# A nanobody against a carboxymuconolactone decarboxylase-like protein

The target was a carboxymuconolactone decarboxylase-like domain-containing protein from Actinomycetes.

Target sequence: MQARMTNPAYVLPGAMKGIGTLFQAIGEGGLRQDVAEIVGLRASQINGCGACVHGHTANLRKAGVSEERIAAVAAWRHAPFFSDAERAALKLTEAMTRLSDLSEESVPDALWDEVADHFDEKEISALILTVSVTNMFNRINTTIKEPAGTTWG

Starting nanobody, numbered sequentially along the chain: QVQLVETGGGLVQPGGSLRLSCTASGFDFSKYFMNWVRQAPGKGLEWLSGIEGDTGKAYYADSVKGRFTISRDNAKNTLYLQMNSLQPDDTAVYFCARSYYFSPSGYLAYWGQGTQVTVSS

Structure prediction before any mutation:
Amino acid sequence: MQARMTNPAYVLPGAMKGIGTLFQAIGEGGLRQDVAEIVGLRASQINGCGACVHGHTANLRKAGVSEERIAAVAAWRHAPFFSDAERAALKLTEAMTRLSDLSEESVPDALWDEVADHFDEKEISALILTVSVTNMFNRINTTIKEPAGTTWG
Amino acid sequence: QVQLVETGGGLVQPGGSLRLSCTASGFDFSKYFMNWVRQAPGKGLEWLSGIEGDTGKAYYADSVKGRFTISRDNAKNTLYLQMNSLQPDDTAVYFCARSYYFSPSGYLAYWGQGTQVTVSS
Repeated sequence: MQARMTNPAYVLPGAMKGIGTLFQAIGEGGLRQDVAEIVGLRASQINGCGACVHGHTANLRKAGVSEERIAAVAAWRHAPFFSDAERAALKLTEAMTRLSDLSEESVPDALWDEVADHFDEKEISALILTVSVTNMFNRINTTIKEPAGTTWG
Repeated sequence: QVQLVETGGGLVQPGGSLRLSCTASGFDFSKYFMNWVRQAPGKGLEWLSGIEGDTGKAYYADSVKGRFTISRDNAKNTLYLQMNSLQPDDTAVYFCARSYYFSPSGYLAYWGQGTQVTVSS
């Protein structure tokens, strides 16, 4: 199994450096790394990006997140393993990832208020950008058929 | 603050060798998957090699396998690339970079400024 092309971020000059600059800025937002990876995993599950699911799962393990919590992200609504802040972030992530699926306002005021109860302006900025970048990677990787868990050598 | 600084570039004749170094600071270097990539003028980015922090397992693109050797010295926070049998098409700016994922998924979060390698007679 192999990708249908080289990742566009490698093909176009400067694209990967632009991604790196964005990650530097996101890091300044103060969002907890485990929250960032949880929302990254959830967006990736919704979009069916196997490479991204594998990557975020690996990051969560390195951050010391339990297998029970990692496994439950896909069905977080019915799992008692997430804080109110994490649940707000997951709700926002799902709304942002499913923008085209909704006939109504995709991020309603009630959801915004719930997120704002748990996160300050810099954290919300990092959260929104993290989910947005993850969706970008999901689109790239699924379009080029990047395999999950690529083994080198 | 994460910093990566590459050194060791220069002018070399075809068939020659160079050893690149990358000194890391601002993070726990020993935990992270580290990479060498290169970019020729006006061209895209080419991934060359990567190495795991915990196991030291090394990975190579087919284009450099057998000619290039990646290594790391976690005590010195330093990543290395030994390049042998260099040819003119190896001419590029070489960068070290820290992976975004703890897997070889391709996205790179932090970068050095790069070091120029020029292979010509």

All structures and outcomes here were computed rather than measured, and real binding may differ.

## The CDR3 tyrosines

The first step, Y107K, gave a variant predicted to bind far worse. The binder's Tyr107 had hydrogen-bonded to target Asn7 and Asn141 while resting against Met16 and Phe137. With lysine, no reliable complex emerged, perhaps because a flexible, charged chain suited this partly hydrophobic site poorly.

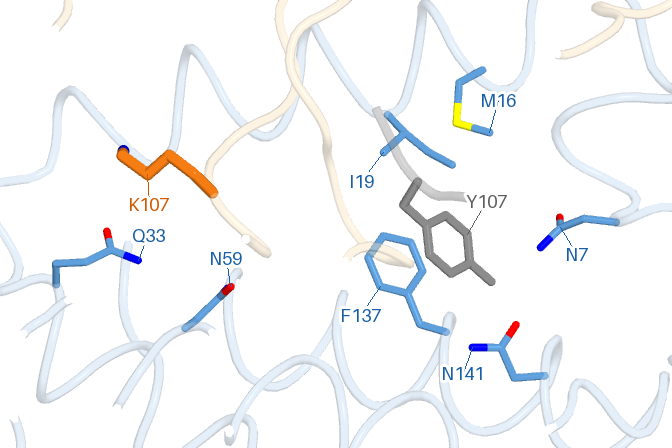
Y107K laid onto the earlier pose, with the old side chain gray, the new one orange, and target residues including Asn7, Phe137 and Asn141 blue. Each close-up shows one of several predicted models, with close polar atoms joined by dashes; the text follows the consensus of the predictions, so the two can differ.

After Y110R, predicted binding was far below that of the starting design. The tyrosine had lain against target Gln24, and the variant could not be placed with confidence. That modest contact hardly explained so large a loss.

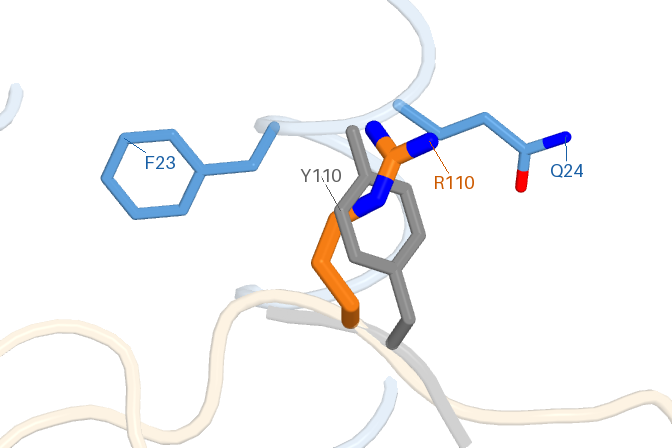
Y110R beside target Phe23 and Gln24.

Together, Y100F and Y101V destabilized the modelled complex. Both tyrosines had touched target His56, Tyr101 with a hydrogen bond. In a shifted pose, neither replacement reached it, and binder Asp54 lost its salt bridge to target Lys62. Neither mutation could be blamed alone.

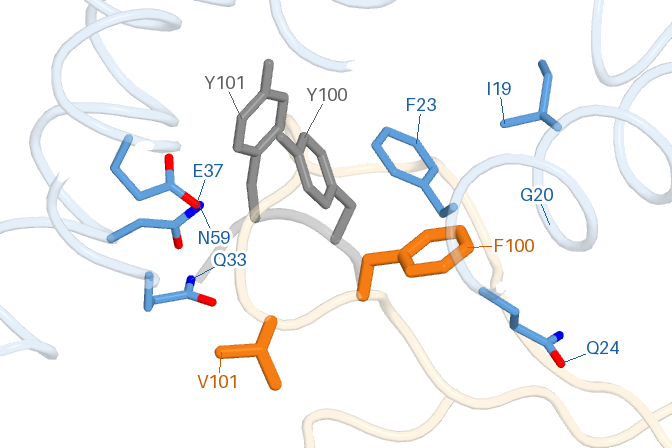
Y100F and Y101V with target Phe23, Gln33 and Asn59.

For Y100F with Y107T, the computed verdict was severe impairment, with no dependable pose. Threonine has a hydroxyl but was probably too short to reach the target asparagines, although Y100F may have contributed.

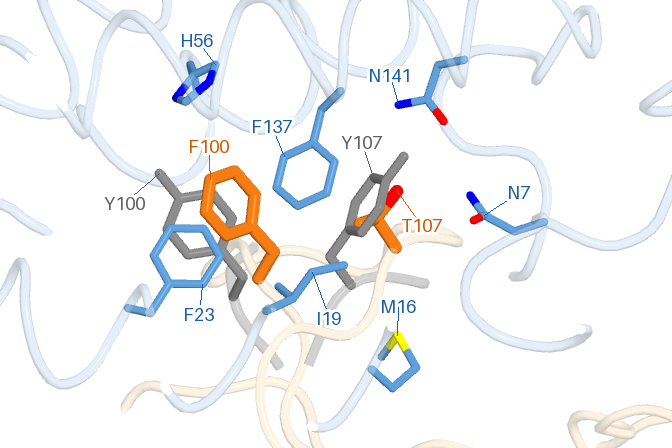
Y100F and Y107T with target Asn7, Phe23 and Asn141.

Introducing Y59M and Y107K was predicted to weaken binding greatly, and the pose was again uncertain. In CDR2, Tyr59 had leaned on target Trp152. Since Y107K alone had been so damaging, the methionine's effect remained unknown.

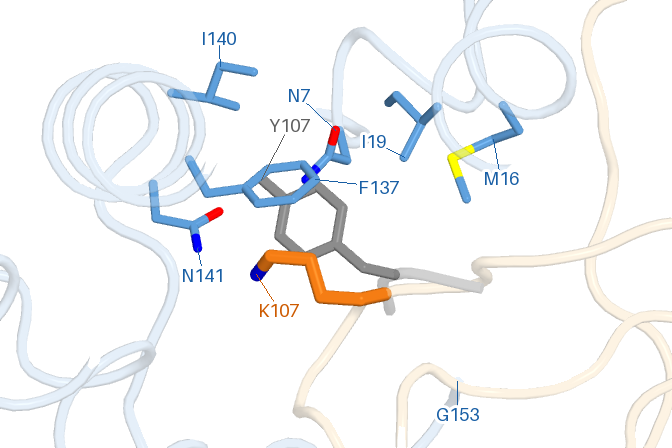
Y107K among target Asn7, Met16, Phe137 and Asn141.

## CDR3 and the helix around target Asn59

The S103V variant was expected to bind far worse and had no convincing pose. Binder Ser103 had made no steady target contact, so lost contacts offered no explanation. Valine branches next to the backbone and may have disturbed the loop's shape.

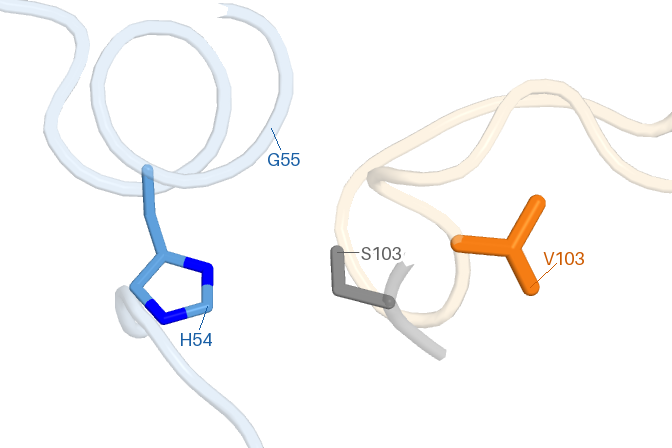
S103V laid onto the earlier pose, near target His54 and Gly55.

With Y101H and L108W, predicted binding was on par with the start, still the best design so far. The pose shifted: the histidine hydrogen-bonded to target Glu37 instead of His56, while the tryptophan kept target Met16 and added Tyr10. Packing lost elsewhere may have offset the gains, and neither mutation was kept.

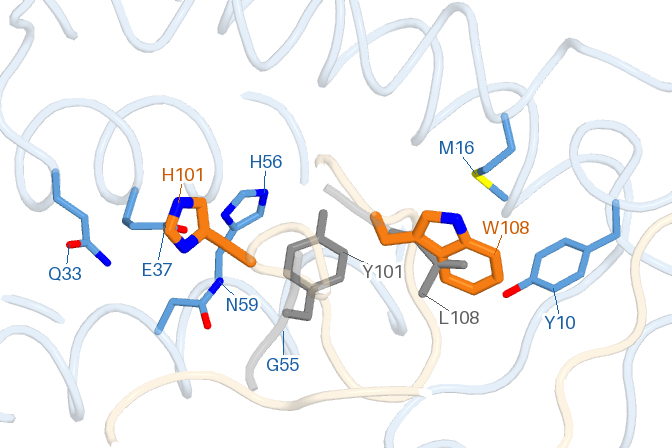
Y101H and L108W with target Tyr10, Met16, Glu37 and His56.

Y101G stabilized the modelled complex and was carried forward. Glycine gave up the tyrosine's contacts with target Gly55 and His56, but binder Ser103 now hydrogen-bonded to target Asn59 through both backbone and side chain. Removing the ring plausibly let the loop settle against this helix, a reminder that a side chain can make contacts and still be a hindrance.

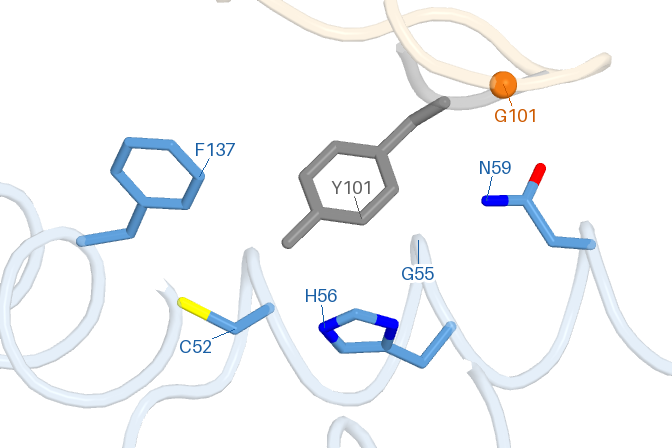
Y101G near target Gly55, His56 and Asn59.

For Y100F, S103W and Y107G, the prediction was a large impairment relative to the Y101G design. Binder Phe100 retained target Phe23, and Trp103 spread over target His54, Gly55, Ala58 and Thr151. However, Tyr107's hydrogen bonds vanished, as did the one from binder Gly106 to target Tyr10. These losses probably outweighed the added packing.

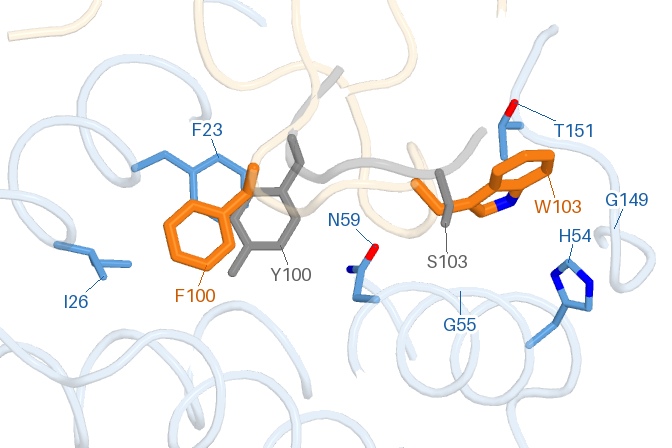
S103W and Y100F with target Phe23, His54, Gly55 and Thr151.

## Around target Lys62 and Trp152

After E52D, computed binding matched that of the best design so far, and the mutation was not retained. The shorter CDR2 side chain formed a salt bridge with target Lys62, where glutamate had lacked a steady partner. Such bridges often yield little because both charges must shed water.

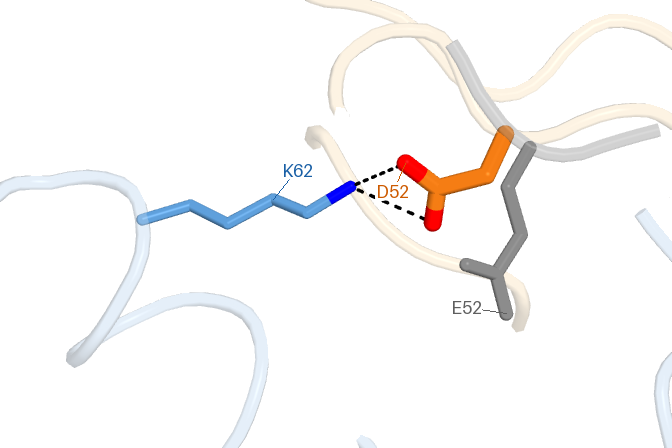
E52D beside target Lys62.

The combination of Y59F, F102V and P104L destabilized the predicted complex. Binder positions 59 and 104 both moved from target Thr150 to Trp152. Val102 still touched target Lys62 but lacked the phenylalanine's contact with Ala63 and backbone hydrogen bond to Asn59, a possible cause that this step did not isolate.

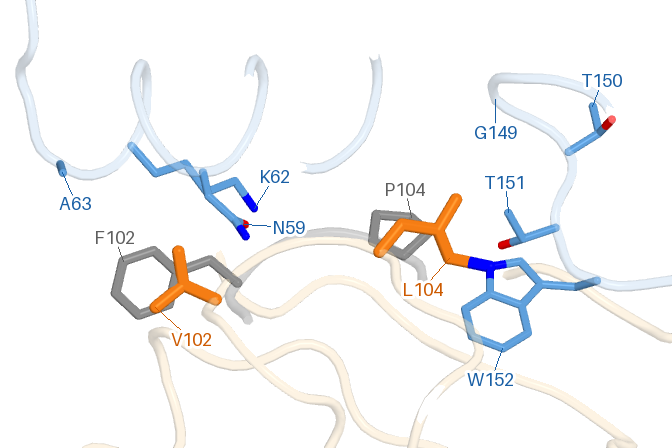
F102V and P104L with target Asn59, Lys62, Ala63 and Trp152.

The variant carrying F33G, E52D and G53D was predicted to bind better and became the best design so far. In CDR2, Asp53 packed against target Lys62 and formed a salt bridge that glycine could not offer, while Asp52 made no steady contact. In CDR1, removing Phe33 cost only a glancing touch on target Trp152. The charge pairing was a plausible benefit, but the credit belonged to the whole set.

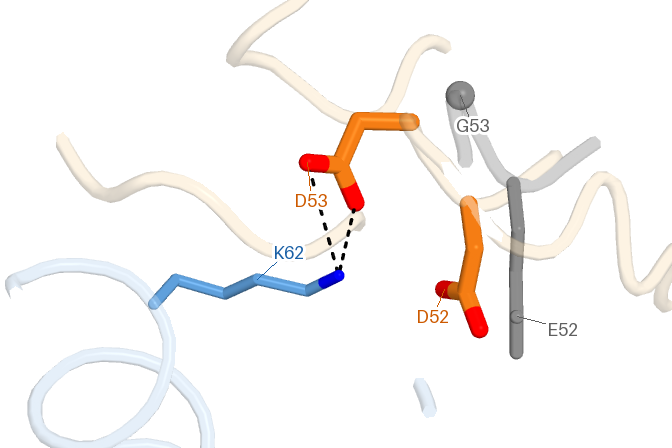
G53D and E52D beside target Lys62.

After G33F and S103K, predicted binding surpassed that of the best design so far, and both were kept. The restored Phe33 brushed target Trp152. Lys103 lost serine's side-chain hydrogen bond to target Asn59, kept the backbone one, and lay along Ala58 and Lys62. Its long hydrocarbon stem may have repaid the cost of neighbouring positive charges, perhaps helped by the acidic CDR2.

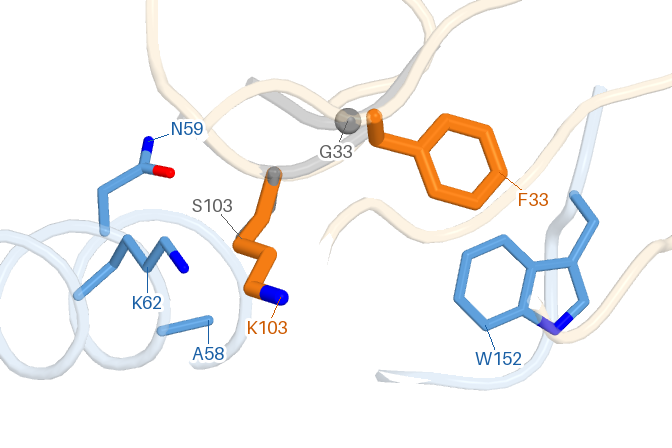
S103K and G33F with target Ala58, Asn59, Lys62 and Trp152.

K103T strongly destabilized the modelled complex. Threonine removed the close like charges and added a hydrogen bond to target Asn59, yet both it and binder Lys31 were now out of contact with target Lys62. Reach seemed to matter more than the extra bond. Threonine also branches like valine, suggesting that this shape suited position 103 poorly.

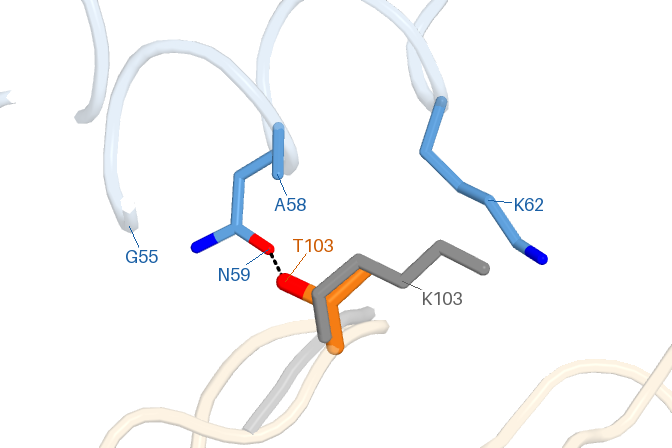
K103T with target Ala58, Asn59 and Lys62.

## CDR3 from target Lys62 to Phe137

For K103S with Y107F, the computed verdict was a large impairment. Serine hydrogen-bonded to target Asn59 but gave up packing on Ala58 and Lys62. Phenylalanine stayed against target Ile19 and Phe137 but could not hydrogen-bond to Asn7 or Asn141, so separate patches lost contacts at once.

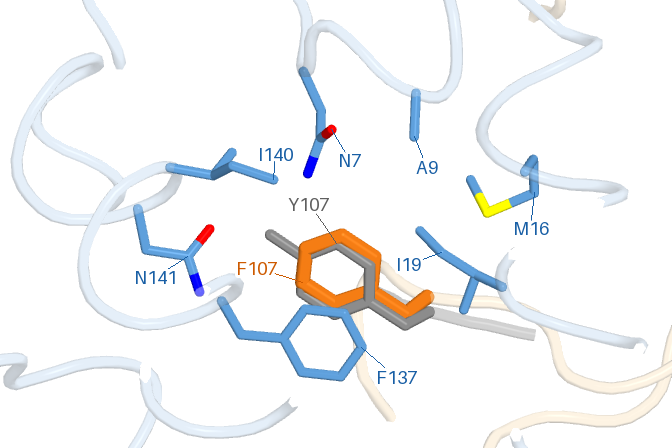
Y107F among target Asn7, Ile19, Phe137 and Asn141.

Introducing F102Q, P104V and A109Y was expected to weaken binding sharply. Glutamine lost Phe102's hold on target Asn59, Lys62 and Ala63, and valine only grazed target Trp152, where proline had packed. Tyr109 reached target Phe137 but lost alanine's backbone hydrogen bond to Gln24. Any of these changes could have contributed.

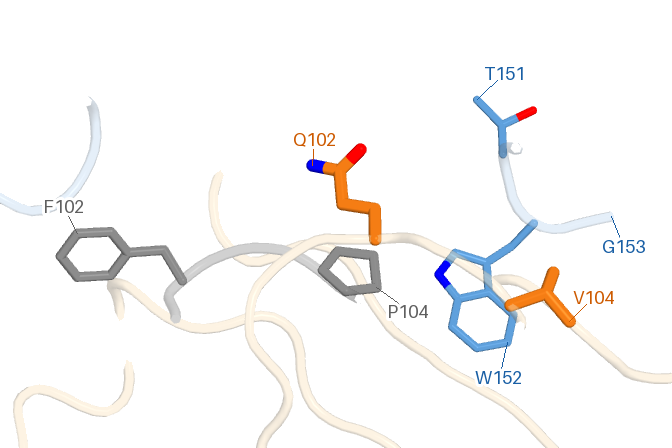
F102Q and P104V near target Thr151, Trp152 and Gly153, with the old binder laid onto the new pose.

The variant with Y107F alone was predicted to bind worse. The ring gained contacts with target Ala9 and Ile140 but lost the hydrogen bonds to Asn7 and Asn141, pointing to the value of the hydroxyl. The drop was smaller than when K103S accompanied it, which suggested that Lys103 contributed in its own right.

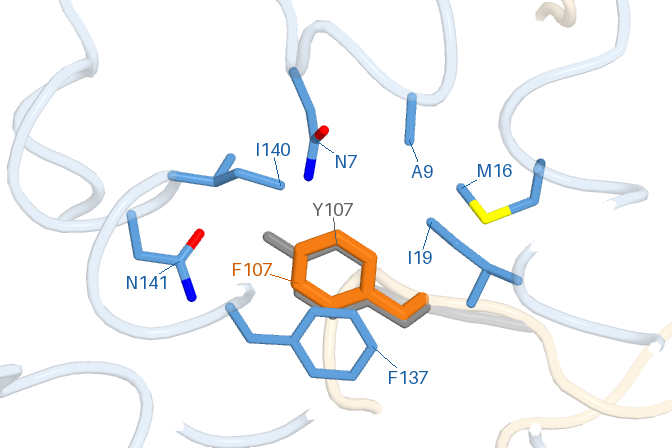
Y107F with target Asn7, Ala9, Ile140 and Asn141.

## The whole interface

The best design overall came from the G33F and S103K step. It differed from the start by E52D, G53D, Y101G and S103K, and was predicted to bind far better, with a confidently modelled interface.

Final sequence: QVQLVETGGGLVQPGGSLRLSCTASGFDFSKYFMNWVRQAPGKGLEWLSGIDDDTGKAYYADSVKGRFTISRDNAKNTLYLQMNSLQPDDTAVYFCARSYGFKPSGYLAYWGQGTQVTVSS

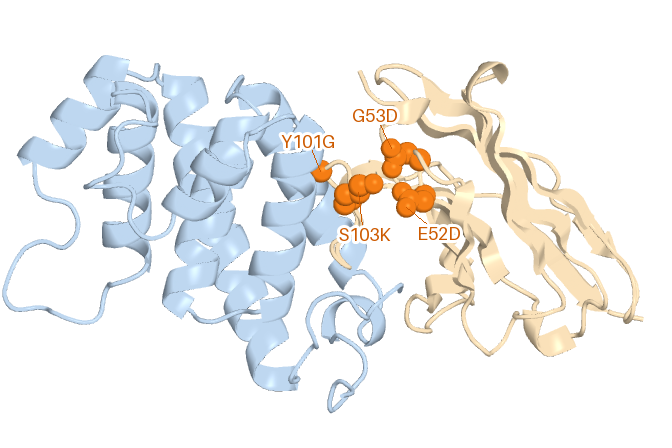
The final complex, with the target pale blue, the binder pale orange, and side chains that differ from the start as orange spheres.

The predictions favored an interface carried mainly by CDR3. Position 107 called for tyrosine, with a ring for target Met16, Ile19 and Phe137 and a hydroxyl for Asn7 and Asn141. Along the target's Ala58 to Ala63 stretch, they favored glycine at binder position 101 and a long, unbranched lysine at 103. Support for aromatic Phe102, compact Pro104 and Ala109, and acidic Asp53 came only from combined mutations. Binder Tyr100 and Tyr110 covered target Phe23 and Gln24, while framework Leu45, Trp47 and Trp111 supplied hydrophobic contacts but were never varied.

The predictions argued against removing the ring or hydroxyl at binder position 107, placing arginine at 110, or using valine or threonine at 103. An added salt bridge or hydrogen bond did not by itself ensure better predicted binding.